Mutating a minibinder against a Bacteroidales Ig-like protein

The target is an Ig-like domain-containing protein from Bacteroidales.

Target sequence: MNSASYIKLWNSGTSVNDEVQTFDLLSYEYKLEKPASVNGQVTGQTQGGNVVCMISGFPASTLLKWMFDGYLLKDAEIFDSLTGTRINVKEAKCSDFKIQVNKRKNQVIFHLSAMVLDFGDSCFSRP

Starting binder: GYRLLLPFEGDRDSDAGRRLRRRIRRLIRRLYRLAAENVADDETIWIIIRPRPDGLLEITITRSPDADAEAEQ

Co-folded model of the target and the binder:
Amino acid sequence: MNSASYIKLWNSGTSVNDEVQTFDLLSYEYKLEKPASVNGQVTGQTQGGNVVCMISGFPASTLLKWMFDGYLLKDAEIFDSLTGTRINVKEAKCSDFKIQVNKRKNQVIFHLSAMVLDFGDSCFSRP
Amino acid sequence: GYRLLLPFEGDRDSDAGRRLRRRIRRLIRRLYRLAAENVADDETIWIIIRPRPDGLLEITITRSPDADAEAEQ
Repeated sequence: MNSASYIKLWNSGTSVNDEVQTFDLLSYEYKLEKPASVNGQVTGQTQGGNVVCMISGFPASTLLKWMFDGYLLKDAEIFDSLTGTRINVKEAKCSDFKIQVNKRKNQVIFHLSAMVLDFGDSCFSRP
Repeated sequence: GYRLLLPFEGDRDSDAGRRLRRRIRRLIRRLYRLAAENVADDETIWIIIRPRPDGLLEITITRSPDADAEAEQ
């Protein structure tokens, strides 16, 4: 009954997107960058975040293209079936890309740096 | 491990830039295939691909990701 965890990626800012891609998500980890307090005052600006995603298999050419074309931004939807967590990611760049090769399985680990991470009931965003 | 530094101009939206980056993507597929064909039973090989701020692409092939081995070239 439960669906698998996934990450769905598509190009930011386009209303027509023939390249929506869905990957089975083996694991993810995120780190929010809290606004730094200056003189003890919390700024109203929400910072984005970094997400590290692990997917299985050989890296698709569109992932490699996103990493290499630094001007391309993608939005993403991350769904964690274990916890039911859903994260909407806005205006992300791929900043690091690793391919793990061993006898049992090939895995791709990629880092994204996002302007917005939105957890449904809370939102970490701002320019 | 081994490290390659390649010009790729990741921020340039041009036909020449796209052709260069396509050739690099083919190289990465080739490196992946070679690694997969040669990895030992209890071995892991990492191919680490990092765009640099100076416009170069760094490709590192190592058994120790983020490890000191990349300092050896």

All structures and binding effects here are computed, and none has been tested at the bench.

1. The Arg21Phe+Val39Thr+Asp66Glu variant is one to drop, predicted to bind worse than the starting design. Phe21 lies against the target's Leu64, Lys65 and Phe68, but cannot replace arginine's salt bridge to target Asp69. The binder's Gly10 also loses its backbone hydrogen bond to target Gly70, and Thr39 only grazes the loop that valine rested on. Position 66 makes no lasting contact either way, so the other two mutations are the likelier causes.

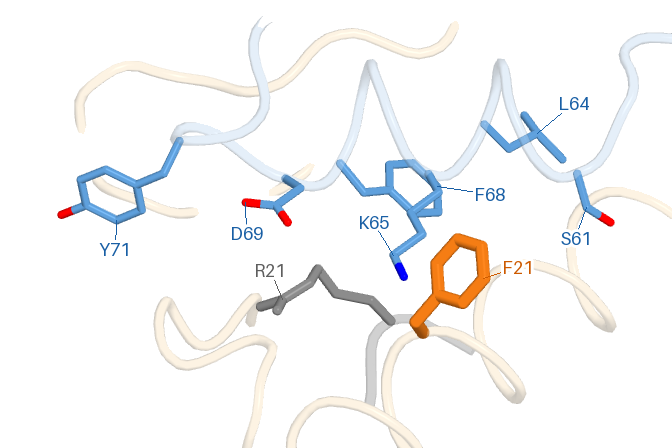
Arg21Phe, with the old side chain in gray, the new one in orange, and target residues including Leu64, Lys65, Phe68 and Asp69 in blue. In every panel, a dashed line is a polar contact in that particular model; the text goes by what most predictions agree on, which may be fewer bonds.

2. Given Arg25Asn+Val39Gln+Ile49Met, binding is expected to be greatly diminished. The shorter Asn25 keeps target Phe68 but lets go of Leu64, while Met49, on the binder's second strand, trades target Met67 for Leu64. Gln39 adds hydrogen bonds to the target backbone from Val101 to Lys103, yet these apparently cannot offset the disturbed packing.

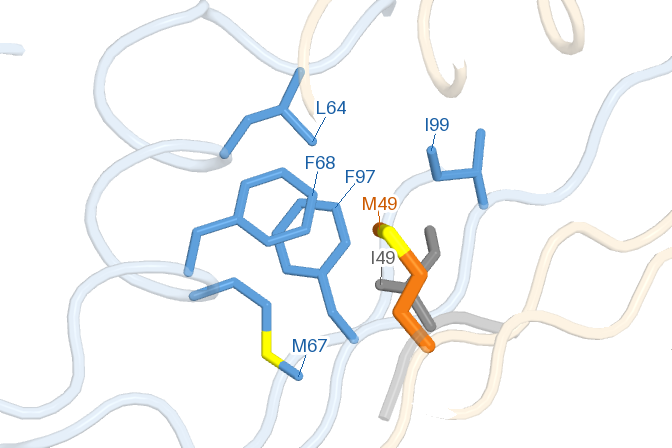
Ile49Met beside target Leu64, Met67, Phe68, Phe97 and Ile99.

3. If we introduce Asp11His+Arg29Gln+Thr44Ile, the prediction is tighter binding, and this becomes the baseline. Ile44 rests on target Gln100 as threonine did, offering a more hydrophobic side chain that still suits a strand. Gln29 gives up arginine's contact with target Phe58, and His11 only brushes the target. Elsewhere, the binder's Arg21 gains a hydrogen bond to target Tyr71, and its Ile28 and Tyr32 reach target Leu64 and Pro59, respectively. The benefit may come from this resettling, though no single mutation can be credited.

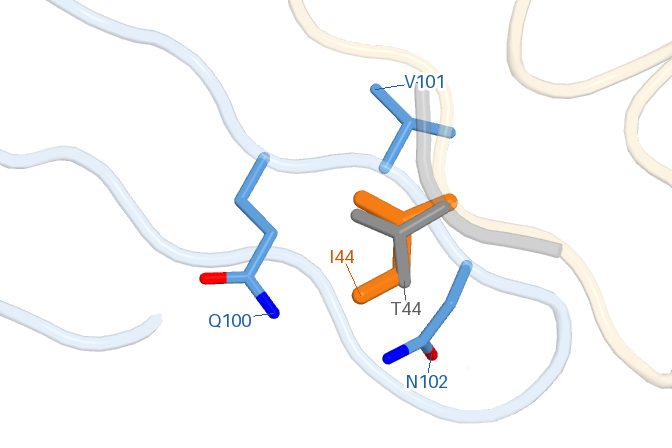
Thr44Ile with target Gln100, Val101 and Asn102.

4. With Asp13Asn+Ala35Asp+Asp41Ser, the modeled binder appears to hold the target far less tightly. Asp35 puts a carboxylate where a methyl group met target Val101, and stripping water from a charge there is probably costly. Target Tyr71 also loses both its packing with binder position 13 and its hydrogen bond from binder Arg21. Position 41 stays at the fringe.

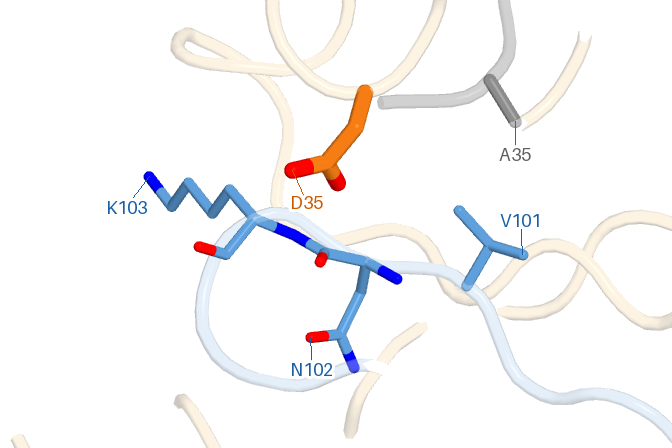
Ala35Asp near target Val101, Asn102 and Lys103, with the old binder superimposed on the new pose.

5. The Gly10Ala+Asp13Arg+Ile28Val variant's predicted affinity increases, and all three mutations join the baseline. Each keeps its target partners: Ala10 bonds to the Gly70 backbone, Arg13 lies against Tyr71, and Val28 touches Leu64 and Phe68. The binder's His11 now settles against target Gly70 too. Alanine may steady this binder loop, and arginine may suit an aromatic ring near target Asp69 better than aspartate does, but the contacts cannot separate these ideas.

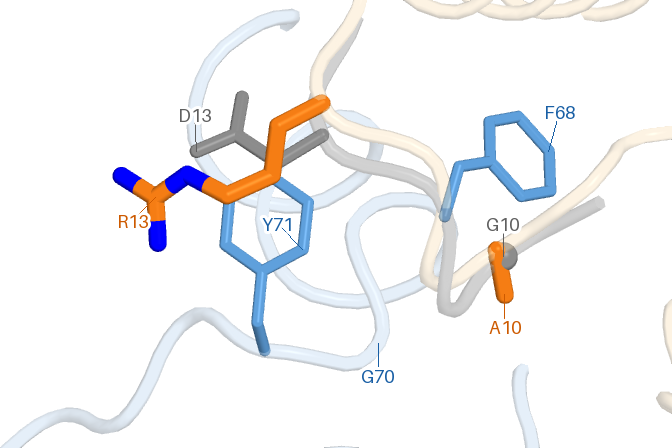
Gly10Ala+Asp13Arg alongside target Phe68, Gly70 and Tyr71.

6. The His11Tyr+Ile49Leu+Ala67Pro variant brings no clear gain or loss in predicted binding, so the baseline stays. Tyr11 remains on target Gly70 and adds a hydrogen bond to target Lys93, without evident reward. Leu49, the same size as isoleucine, preserves the packing against target Phe68 and Phe97 and the backbone bond to the latter. Position 67 has no stable target contact before or after.

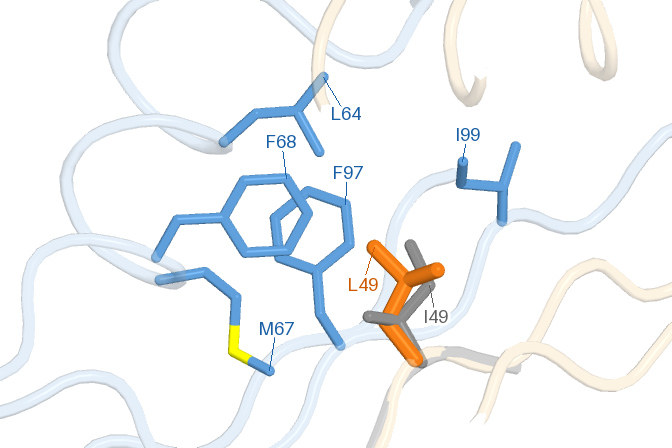
Ile49Leu among target Leu64, Met67, Phe68, Phe97 and Ile99.

7. Given Arg12Met+Arg18Leu+Asp41Glu, expected binding is essentially unaltered, and the mutations are not kept. Binder positions 12 and 18 only skim target Tyr71, whether charged or hydrophobic, and Glu41 is similarly marginal at target Lys103. These side chains probably engage too little to matter much.

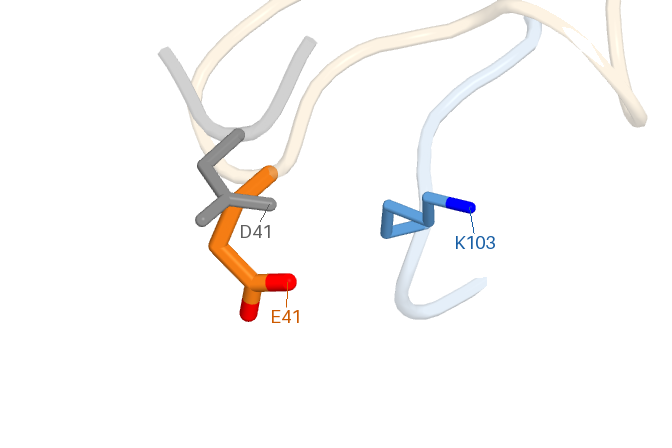
Asp41Glu and target Lys103.

8. If we introduce Phe8Arg+Arg25Lys+Tyr32Phe, we see looser predicted binding. Arg8 abandons the aromatic contact with target Phe68, and nearby binder residues Ala10 and His11 release target Gly70. Lys25 still meets target Leu64 and Phe68 but brings its positive charge close to target Lys65. Phe32 retains tyrosine's packing, yet lacks the hydroxyl for a hydrogen bond to target Asn106. Any of the three could contribute.

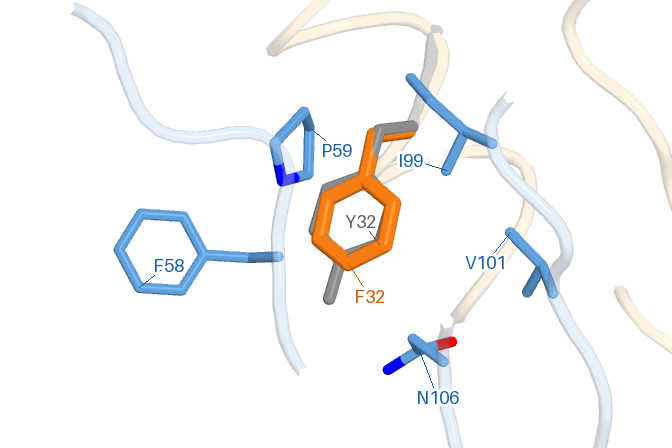
Tyr32Phe with target Phe58, Pro59, Ile99, Val101 and Asn106.

9. With Phe8Asn+His11Gly+Ile49Leu, the binder is predicted to bind less tightly. Small, polar Asn8 hardly reaches target Phe68, and Gly11 loses histidine's contact with target Gly70. Leu49 keeps the baseline's contacts and is tolerated in variant 6, which points toward the missing ring at position 8, a floppier loop at position 11, or both.

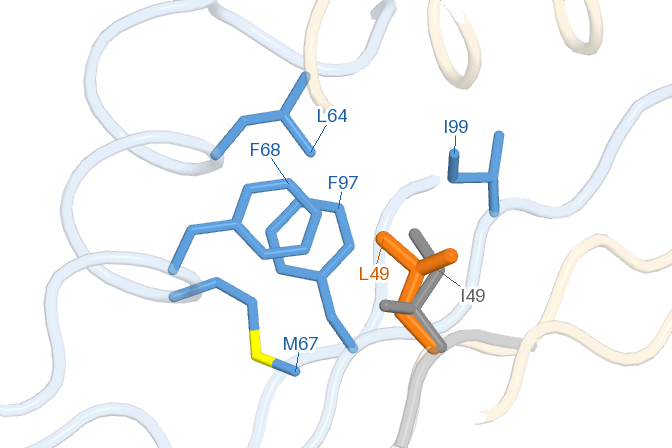
Ile49Leu and its target neighbors, including Phe68 and Phe97.

10. The His11Lys+Arg12Ser+Ile49Leu variant's computed affinity is roughly maintained, leaving the baseline in place. Lys11 also loses the contact with target Gly70, Ser12 stays peripheral, and Leu49 behaves as before. Histidine's packing therefore looks dispensable. That strengthens the case against Phe8Asn in variant 9, although glycine could carry a cost of its own.

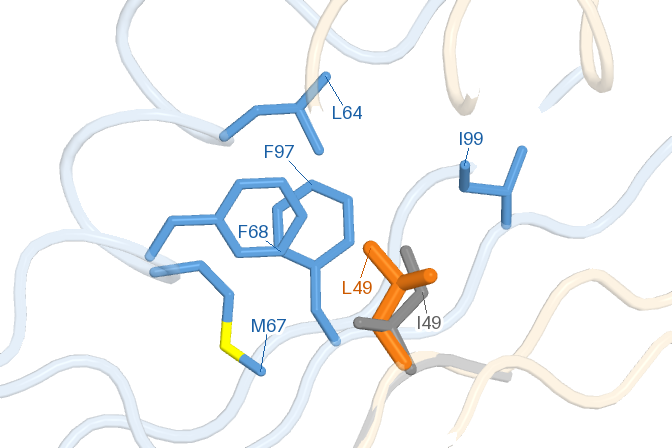
Ile49Leu shown with target Met67, Phe68, Phe97 and Ile99.

11. The Arg12Lys+Arg50Lys+Glu72Arg variant is a predicted draw and is set aside. Lys12 remains at the edge of target Tyr71, while Lys50 makes fuller contact with target Asp96. Arg72 replaces a salt bridge to target Arg104 with neighboring positive charges. That bridge may be worth little, as is common for charge pairs exposed to water, or Lys50 may compensate.

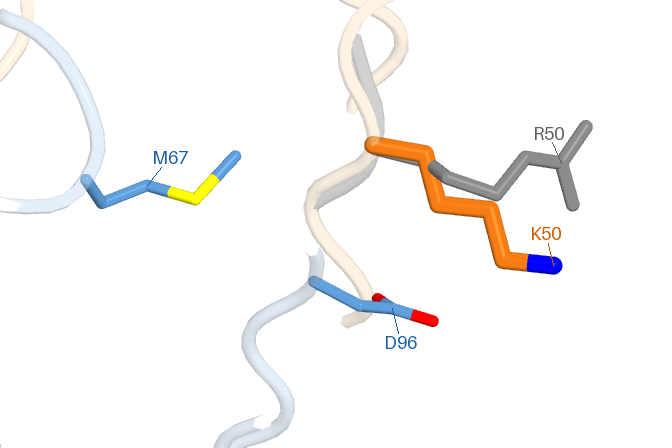
Arg50Lys next to target Met67 and Asp96.

12. Given Arg18Lys+Ile49Trp+Leu57Phe, we would expect sharply diminished binding. Trp49 still touches target Phe68 and Phe97, but Phe57 loses leucine's contact with that same Phe68, and Lys18 drifts from target Tyr71. The binder's Ala10 and His11 come off target Gly70, and its Val28 leaves target Leu64. The two bulkier side chains plausibly crowd this hydrophobic cluster and push its neighbors away.

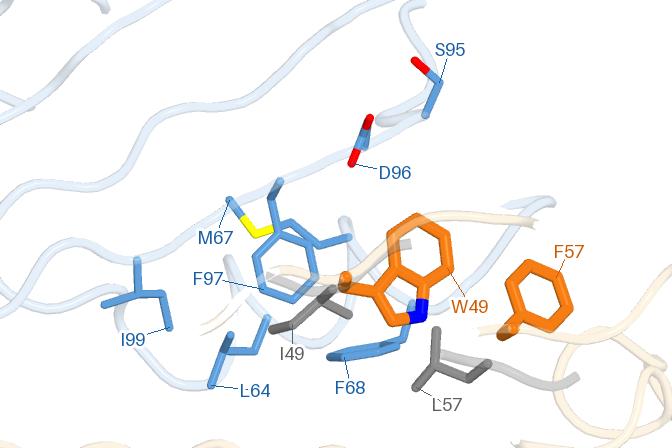
Ile49Trp+Leu57Phe with target residues including Leu64, Met67, Phe68 and Phe97.

13. If we introduce Ala36Arg+Ile45Phe+Ile48Leu, modeled binding holds steady, and so does the baseline. Arg36 reaches out to hydrogen bond with the target's Asn106 and Asn102 backbone. Phe45 keeps the backbone bond to target Val101, and Leu48 stays on target Lys98. Meanwhile, binder Val39 slips off target Val101 and binder Trp46 off target Ile109, perhaps canceling the gains.

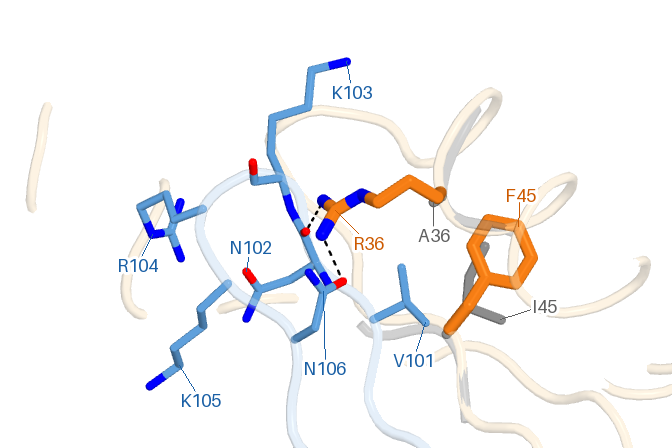
Ala36Arg+Ile45Phe along the target stretch from Val101 to Asn106.

14. With Phe8Tyr+Arg12Ser+Gln29Arg, the binder is predicted to bind about as tightly, and nothing is carried forward. Tyr8 keeps a ring against target Phe68, unlike arginine or asparagine. Arg29 matches glutamine's hydrogen bond to the target's Pro59 backbone and its contact with target Leu64, suggesting that glutamine is not essential here. Ser12 remains marginal, and binder Glu72 loses its salt bridge to target Arg104 without obvious cost.

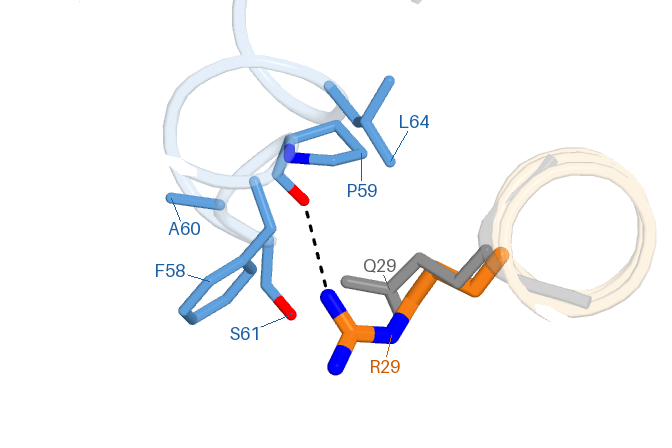
Gln29Arg near target Phe58, Pro59, Ser61 and Leu64.

15. The Phe8Asn+Ile47Lys+Asp66Asn variant's predicted affinity falls steeply. The complex cannot be modeled reliably, so only the old contacts offer clues. In the baseline, binder Phe8 meets target Phe68, binder Ile47 lies on target Ile99, and binder Asp66 forms a salt bridge with target Arg104. A charge at hydrophobic position 47 is a reasonable suspect, since variant 9 also carries Phe8Asn and suffers less.

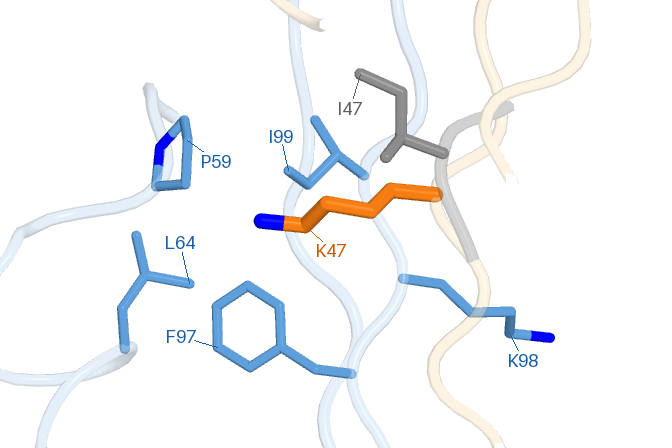
Ile47Lys, superimposed on the baseline's pose, with target Pro59, Leu64, Phe97, Lys98 and Ile99.

16. The Gln29Asn+Ala35Leu+Ile47Val variant is one to discard, with far worse predicted binding. The shorter Asn29 loses the hydrogen bond to target Pro59. Val47 keeps its backbone bond to target Ile99 but loses the side-chain packing. Leu35, though larger than alanine, makes less contact with target Val101, which suggests that it does not fit. The binder's salt bridges to target Arg104 also disappear.

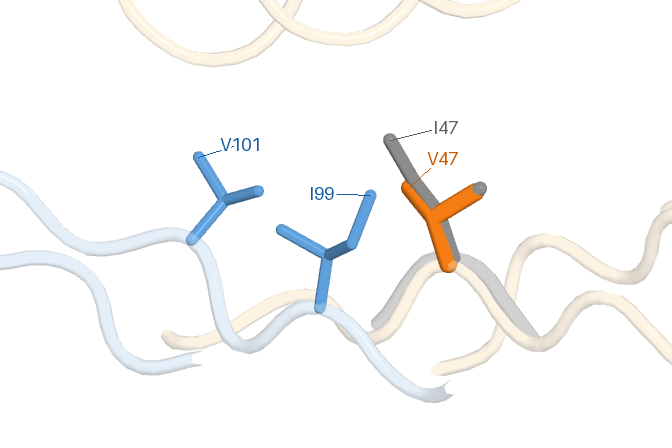
Ile47Val beside target Ile99 and Val101.

The best design is variant 5, which carries Gly10Ala+Asp11His+Asp13Arg+Ile28Val+Arg29Gln+Thr44Ile and is predicted to bind far better than the start.

Final binder: GYRLLLPFEAHRRSDAGRRLRRRIRRLVQRLYRLAAENVADDEIIWIIIRPRPDGLLEITITRSPDADAEAEQ

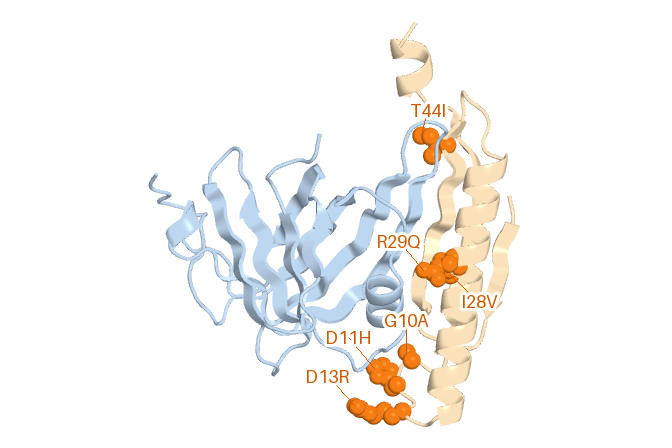
The final complex, with the target in pale blue, the binder in pale orange and the side chains that differ from the start as orange spheres.

The predictions favor a binder that pairs with the target's strand and surrounds its Phe68. Binder positions 45, 47 and 49 make backbone bonds to target Val101, Ile99 and Phe97, respectively. Isoleucine looks best at 47, while 49 accepts isoleucine or leucine. Around target Phe68, the favored binder has an aromatic ring at 8, moderately sized aliphatic side chains at 24, 28 and 57, and arginines at 21 and 25, with Arg21 also bridging to target Asp69.

Along the binder's helix, the predictions favor Tyr32 for its broad packing and hydrogen bond to target Asn106, and a small Ala35 against target Val101. In the binder's loop, Ala10 and Arg13 hold target Gly70 and Tyr71, though their benefit is seen only together with Val28. Binder positions 11 and 12 tolerate several side chains.

Because the mutations come in groups, the cautions are inferences: avoid charge or bulk at binder position 35, charge or a shorter side chain at 47, methionine or tryptophan at 49, and loss of the ring at 8. Extra hydrogen bonds at the rim bring no predicted gain in these variants, so preserving the fit of the hydrophobic center comes first.